The binder covers a largely hydrophobic patch on methylated-DNA--protein-cysteine methyltransferase. At its center is a loop rich in isoleucine and proline, flanked by helices that mix leucines with charged side chains, and the target's N-terminal segment runs along one edge. Nothing here rests on a binding measurement: structures and outcomes alike are computed.

Target sequence: MPKDTFKNSNLSFSEHIYQLLLDVPKGKITTYSALAAAANSRAVRAVGSAMRKNPYPIIVPCHRVIKSNGQIGDYALGGKAIKAKLLQLEGIEVVDGQVQNLAAVLFDFSNR

Starting nanobody sequence: QVQLVESGGGLVQAGGSLRLSCAASGFIGIISVDAWYRQAPGKQRELVAAIFSDGATFYADFVKGRFTISRGNAKNTVYLQMNSLSVEDTAVYYCATRARPGGGGPGIYWGQGTQVTVSS

The predicted pose of the binder on its target:
Amino acid sequence: MPKDTFKNSNLSFSEHIYQLLLDVPKGKITTYSALAAAANSRAVRAVGSAMRKNPYPIIVPCHRVIKSNGQIGDYALGGKAIKAKLLQLEGIEVVDGQVQNLAAVLFDFSNR
Amino acid sequence: QVQLVESGGGLVQAGGSLRLSCAASGFIGIISVDAWYRQAPGKQRELVAAIFSDGATFYADFVKGRFTISRGNAKNTVYLQMNSLSVEDTAVYYCATRARPGGGGPGIYWGQGTQVTVSS
Repeated sequence: MPKDTFKNSNLSFSEHIYQLLLDVPKGKITTYSALAAAANSRAVRAVGSAMRKNPYPIIVPCHRVIKSNGQIGDYALGGKAIKAKLLQLEGIEVVDGQVQNLAAVLFDFSNR
Repeated sequence: QVQLVESGGGLVQAGGSLRLSCAASGFIGIISVDAWYRQAPGKQRELVAAIFSDGATFYADFVKGRFTISRGNAKNTVYLQMNSLSVEDTAVYYCATRARPGGGGPGIYWGQGTQVTVSS
């Protein structure tokens, strides 16, 4: 098994997105569009596909990726309810699928 | 060159129990989350269970009630207690650890896997 599958290689788009996502710490979130931008891409739908196809949920924290309007969106590992639970375990307040205090919890890739 | 090493797999009759262990071969930093995955022949790898640094746990829907993930001495060993096993649980089981950087970026460490075979 690879020791770290996302470093020191010619990354696919999905692998690049997963590597960027590893920089988003517990207690912070990002958006599909912010991840695309961090990868120098406008392919926001492809980011969504990479999240749905994430082979390593939890370890690669795709649950920390939400919509720009603060709605948490769907989650392959048991839907919105499970995603909300995971975010709440990490200290992110979620009410009715909406992240509270969005600006306070957004991760800024430019300051990483 | 740190590796995770799984152990405790083997052959067991349906309804039986096994306890899997996962230990790091050396220092991997401050652990943020440990997880167990499994992969049956011809199937995709799937999450089984996870345990976070604060002790909170998460289980895949197919596992609820039968398996328990836990962490042992000084958080350097992770266990998966597997009860009420069925043929559907036959797979190679892998552990993974995400550790916080000791000065670098986050690292993900994988085990080589341990075979669990459940006979009817």

Positions are numbered sequentially along each chain, not by an antibody scheme. In the starting model, binder residues L47, A50 and F52 gather around target I58, while binder residues A35, Y37, A96 and I108 surround target I59. In CDR2, F58 lies against target L77, I82 and L86, and D54 forms a salt bridge with target K26. Each candidate is made from and compared with the parent, meaning the best design so far.

Candidate 1 combines D to S at position 54 with I to N at position 108, and computed binding goes down. Serine gives up the salt bridge to target K26, although binder S53 gains a hydrogen bond to that lysine. In CDR3, I108 touches target F6, L22 and I59, whereas the polar asparagine keeps only I59. Either the lost charge pair or the lost hydrophobic contact could be responsible.

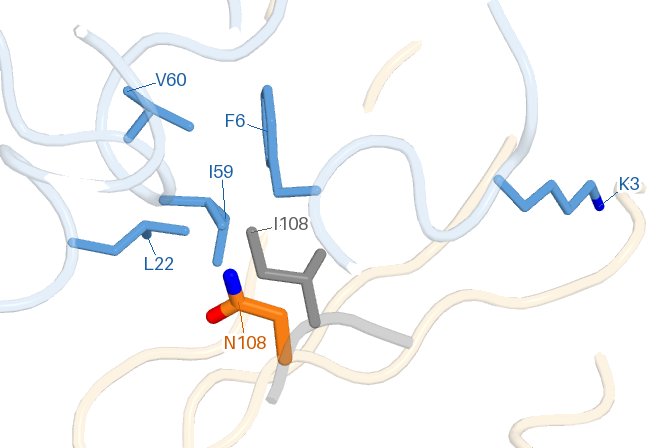
I to N at position 108, with the old side chain in gray, the new one in orange, and target K3, F6, L22, I59 and V60 in blue. The close-ups each come from a single predicted structure, whose polar contacts are dashed; only those that persist from model to model count as bonds in the text.

Candidate 2, D to I at position 54 with P to M at position 106, is computed to be unfavorable. Isoleucine cannot form the salt bridge and only grazes target K26 and L89. P106 rests on target L22 and makes a backbone hydrogen bond to target K7, while methionine keeps just a faint contact with L22. Losing D54 is a plausible cost in both candidates so far, but neither isolates it.

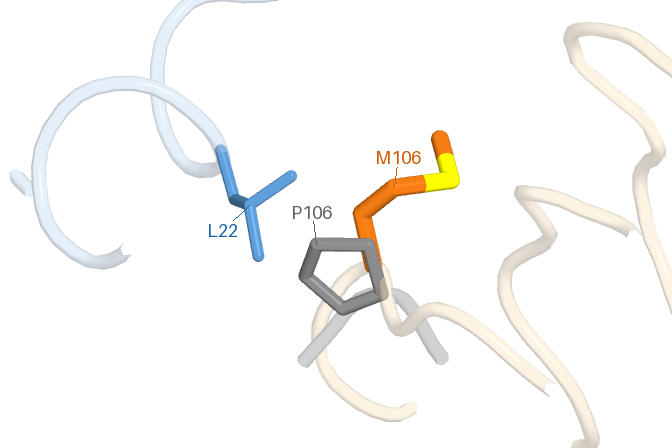
P to M at position 106, beside target L22.

With A to V at position 50 and S to G at position 53, candidate 3 sees computed binding go down. Valine contacts target I58 as alanine does, and neither residue at position 53 has a steady partner. Nearby packing shifts, with binder F58 trading target L77 for I58. Crowding by valine or a looser CDR2 backbone from glycine could contribute, but the contacts do not settle it.

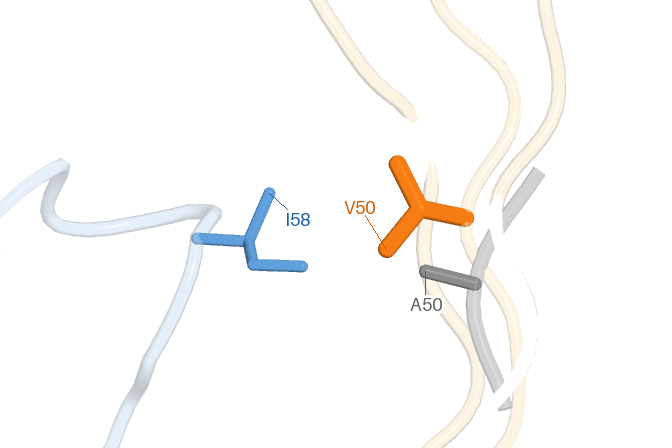
A to V at position 50, beside target I58.

Candidate 4 changes F to V at position 52, which is computed to be unfavorable. The phenyl ring sits against target I58, and the shorter valine hardly reaches it. Binder F58 also loses target L77, and contacts around target I59 rearrange. Hydrophobic character alone seems insufficient here without the reach of a ring.

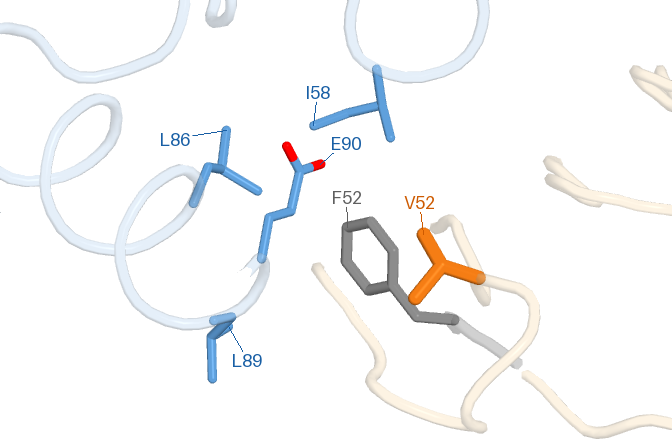
F to V at position 52, with target I58, L86, L89 and E90.

In candidate 5, A to D at position 96, computed binding goes down sharply. The alanine methyl group fits against target I59, whereas aspartate only brushes target Y56 and I59. The likely cost is placing a carboxylate in the hydrophobic center, where it must shed water without gaining a positive partner.

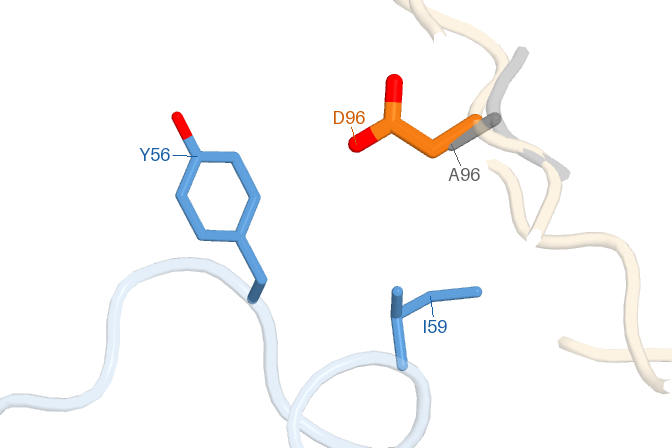
A to D at position 96, with target Y56 and I59.

Candidate 6, R to A at position 98, leaves computed binding about level. Arginine hydrogen-bonds to the backbone of target L22 and I59 and lies against target L22 and P61, but it is also close to the positive target R64. Alanine simply touches target I59, and binder V33, A56 and F58 gain hydrophobic contacts. Those gains and the relief from repulsion may offset the lost hydrogen bonds. The starting design remains the parent.

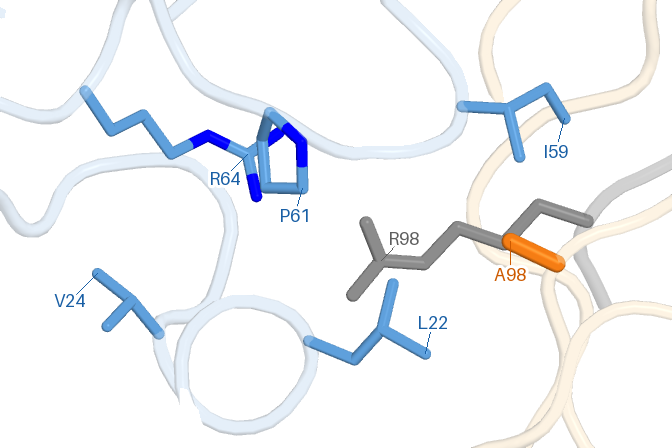
R to A at position 98, with target L22, V24, I59, P61 and R64.

Candidate 7 changes F to Y at position 52, and computed binding goes up. Where phenylalanine contacts target I58, tyrosine lies against target L89 and E90 and hydrogen-bonds to E90. Binder F58 meanwhile picks up target I58. A ring with a polar tip appears to suit this boundary between hydrophobic and charged surface. This candidate becomes the parent.

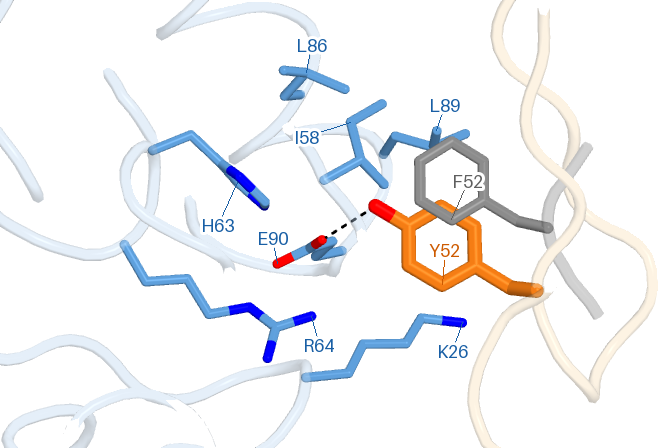
F to Y at position 52, with target residues including I58, L89 and E90.

For candidate 8, P to S at position 106, computed binding is essentially unchanged. Proline leans on target L22 and serine scarcely meets it, which suggests that this contact contributes little. The parent keeps its proline.

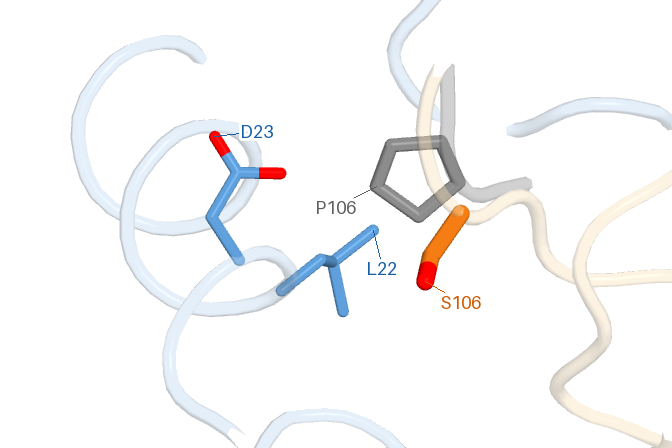
P to S at position 106, with target L22 and D23.

Candidate 9 pairs Y to E at position 52 with R to K at position 98, and the pair is computed to be unfavorable. Glutamate gains a salt bridge with target R64, but it gives up tyrosine's packing and hydrogen bond and puts a negative charge near target E90. Lysine preserves arginine's contacts with target L22 and I59, along with its closeness to R64. Position 52 is therefore the likelier cause, though it is not isolated, and binder A35 and A96 also lose target I59.

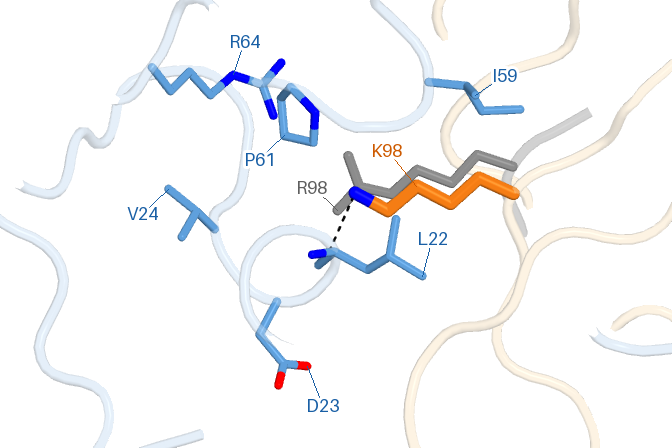
R to K at position 98, with target residues including L22, I59 and R64.

With G to R at position 107, computed binding goes up in candidate 10. Neither residue makes a steady target contact, so there is no direct explanation. Elsewhere, binder R98 and W110 gain hydrogen bonds to the backbone of target I58 and K3, respectively, and binder R45 meets target P2. Replacing a flexible glycine may change how CDR3 settles. This candidate, carrying Y52 and R107, becomes the parent.

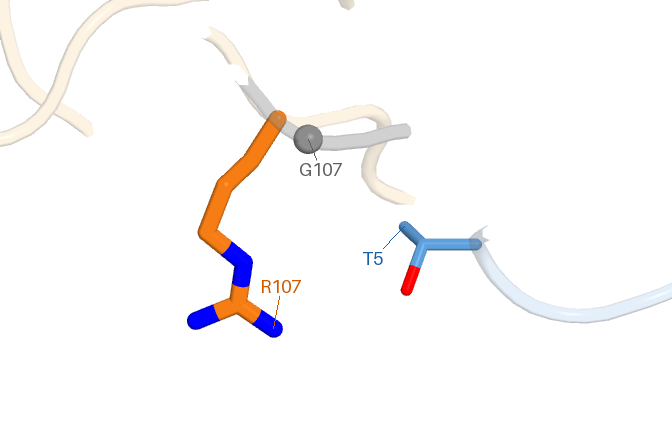
G to R at position 107, with target T5.

Candidate 11 makes P to S at position 106 in this new parent, and computed binding holds about steady. Proline touches target L22 and D23, while serine keeps L22 alone. Binder W110 also loses its hydrogen bond to target K3, so that bond is unlikely to account for the gain in candidate 10. The substitution is not carried forward.

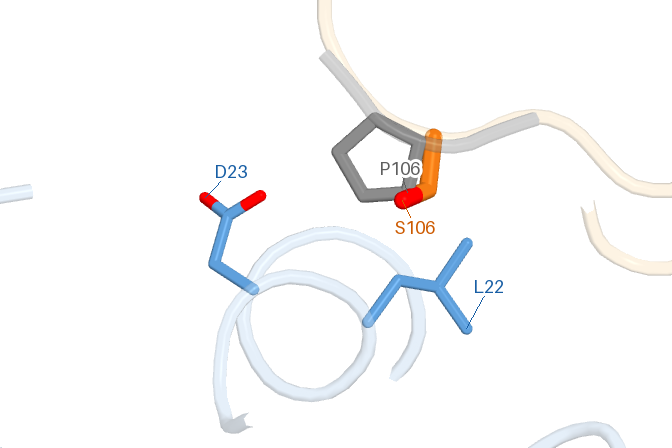
P to S at position 106, shown alongside target L22 and D23.

Candidate 12, F to S at position 58, is computed to be strongly unfavorable. Phenylalanine spans target I58 in the central loop and target I82 and L86 on the adjacent helix. Serine makes only glancing contact with target L86 and L89, and binder Y52 loses a contact with target K26. A small polar side chain probably leaves this hydrophobic stretch poorly covered.

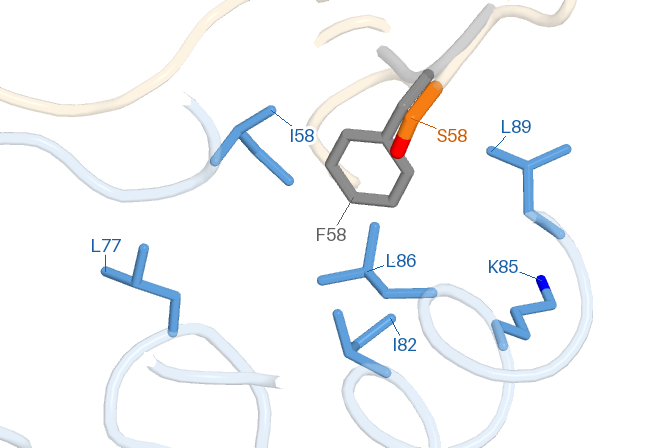
F to S at binder position 58, with target I58, L77, I82, K85, L86 and L89.

In candidate 13, I to H at position 108, computed binding goes down. Histidine retains target F6 and I59 but loses target L22, although binder R98 gains contact with that leucine. Together with the asparagine in candidate 1, this suggests that the cluster prefers an aliphatic partner to a more polar one.

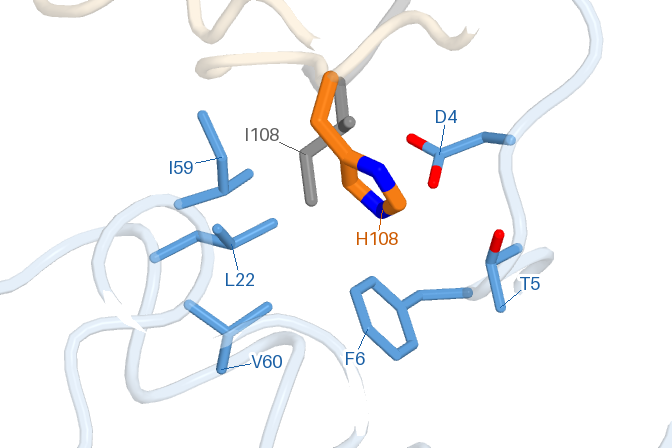
I to H at position 108, with target residues including F6, L22 and I59.

Candidate 14 combines G to P at position 103 with P to S at position 106, and computed binding barely moves. Position 103 has no steady target contact before or after. Serine exchanges proline's contacts with target L22 and D23 for a light touch on target Q19 and L22. This part of CDR3 appears tolerant, and the parent stays as it is.

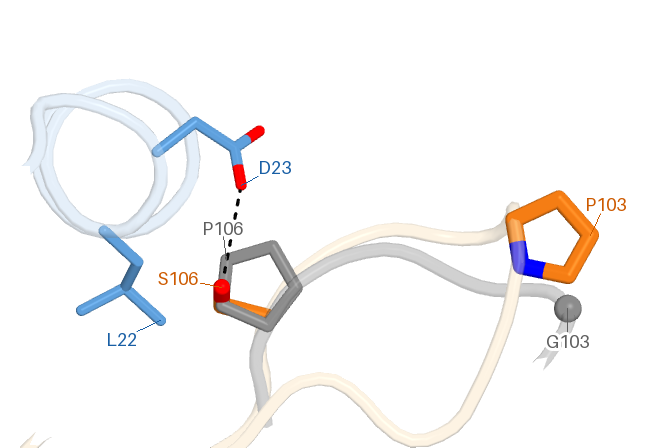
P to S at position 106 and G to P at position 103, with target L22 and D23.

Candidate 15, G to T at position 104, is computed to be roughly neutral. Neither residue engages the target steadily. Binder R45 and Y94 lose target P2, and binder W110 loses its hydrogen bond to target K3, suggesting that these N-terminal contacts matter little. The parent is unchanged.

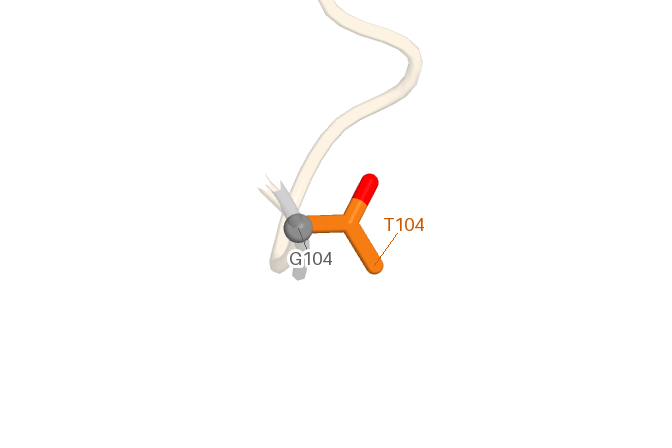
G to T at position 104, with no target residue close enough to be drawn.

Candidate 16 joins A to D at position 56 with G to T at position 104, and computed binding goes up. Aspartate keeps alanine's contact with target L89 and adds a salt bridge to target K26, which binder D54 also engages. Binder L47, F58 and R98 gain contact with target L77, K85 and L22, respectively, while binder Y52 loses target L89. T104 still has no steady partner and is neutral alone in the same parent, so the gain most likely comes from D56. Both substitutions are kept.

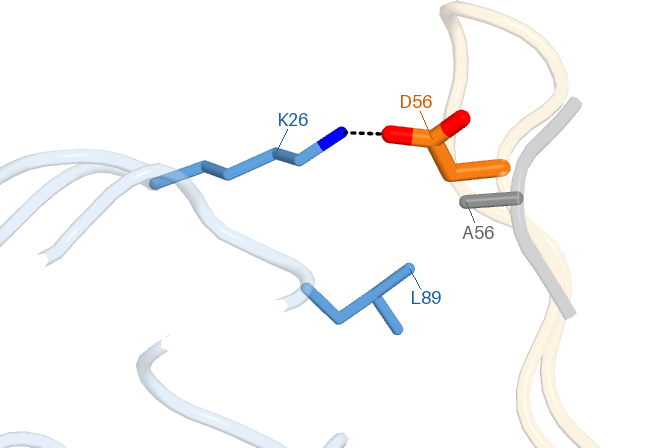
A to D at binder position 56, with target K26 and L89.

Candidate 16 is the best design overall, with computed binding far above that of the start and a confidently predicted interface. It carries F to Y at position 52, A to D at position 56, G to T at position 104 and G to R at position 107.

Final nanobody sequence: QVQLVESGGGLVQAGGSLRLSCAASGFIGIISVDAWYRQAPGKQRELVAAIYSDGDTFYADFVKGRFTISRGNAKNTVYLQMNSLSVEDTAVYYCATRARPGGTGPRIYWGQGTQVTVSS

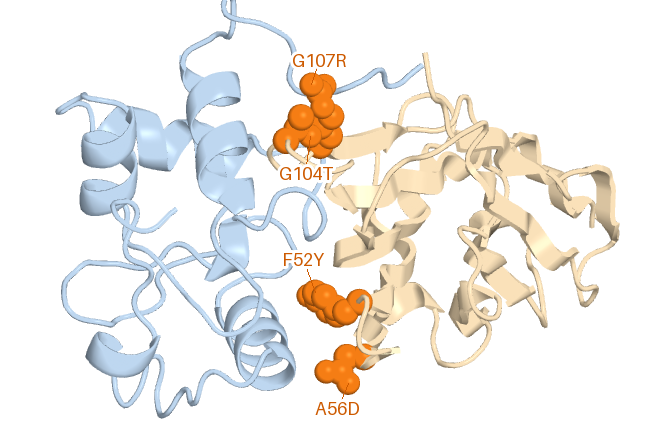
The whole final complex, with the target in pale blue, the binder in pale orange and the side chains that differ from the start as orange spheres.

Against this target, the predictions favor hydrophobic cover over target I58 and I59, with polar partners around the rim. The clearest needs are a large hydrophobic side chain such as phenylalanine at binder position 58 and a small nonpolar one such as alanine at 96, followed by an aliphatic residue at 108 to meet target F6, L22 and I59. At the rim, they favor tyrosine at 52 for target E90 and aspartate at 56 for target K26. Aspartate at 54 is probably worth keeping too, though that evidence comes only from paired substitutions. Arginine is favored over glycine at 107 for reasons that remain unclear, while position 98 tolerates alanine, 103 proline, 104 threonine and 106 serine. The predictions argue most strongly against a negative charge at 96 or a small polar residue at 58, and also against removing the ring at 52 or making 108 polar.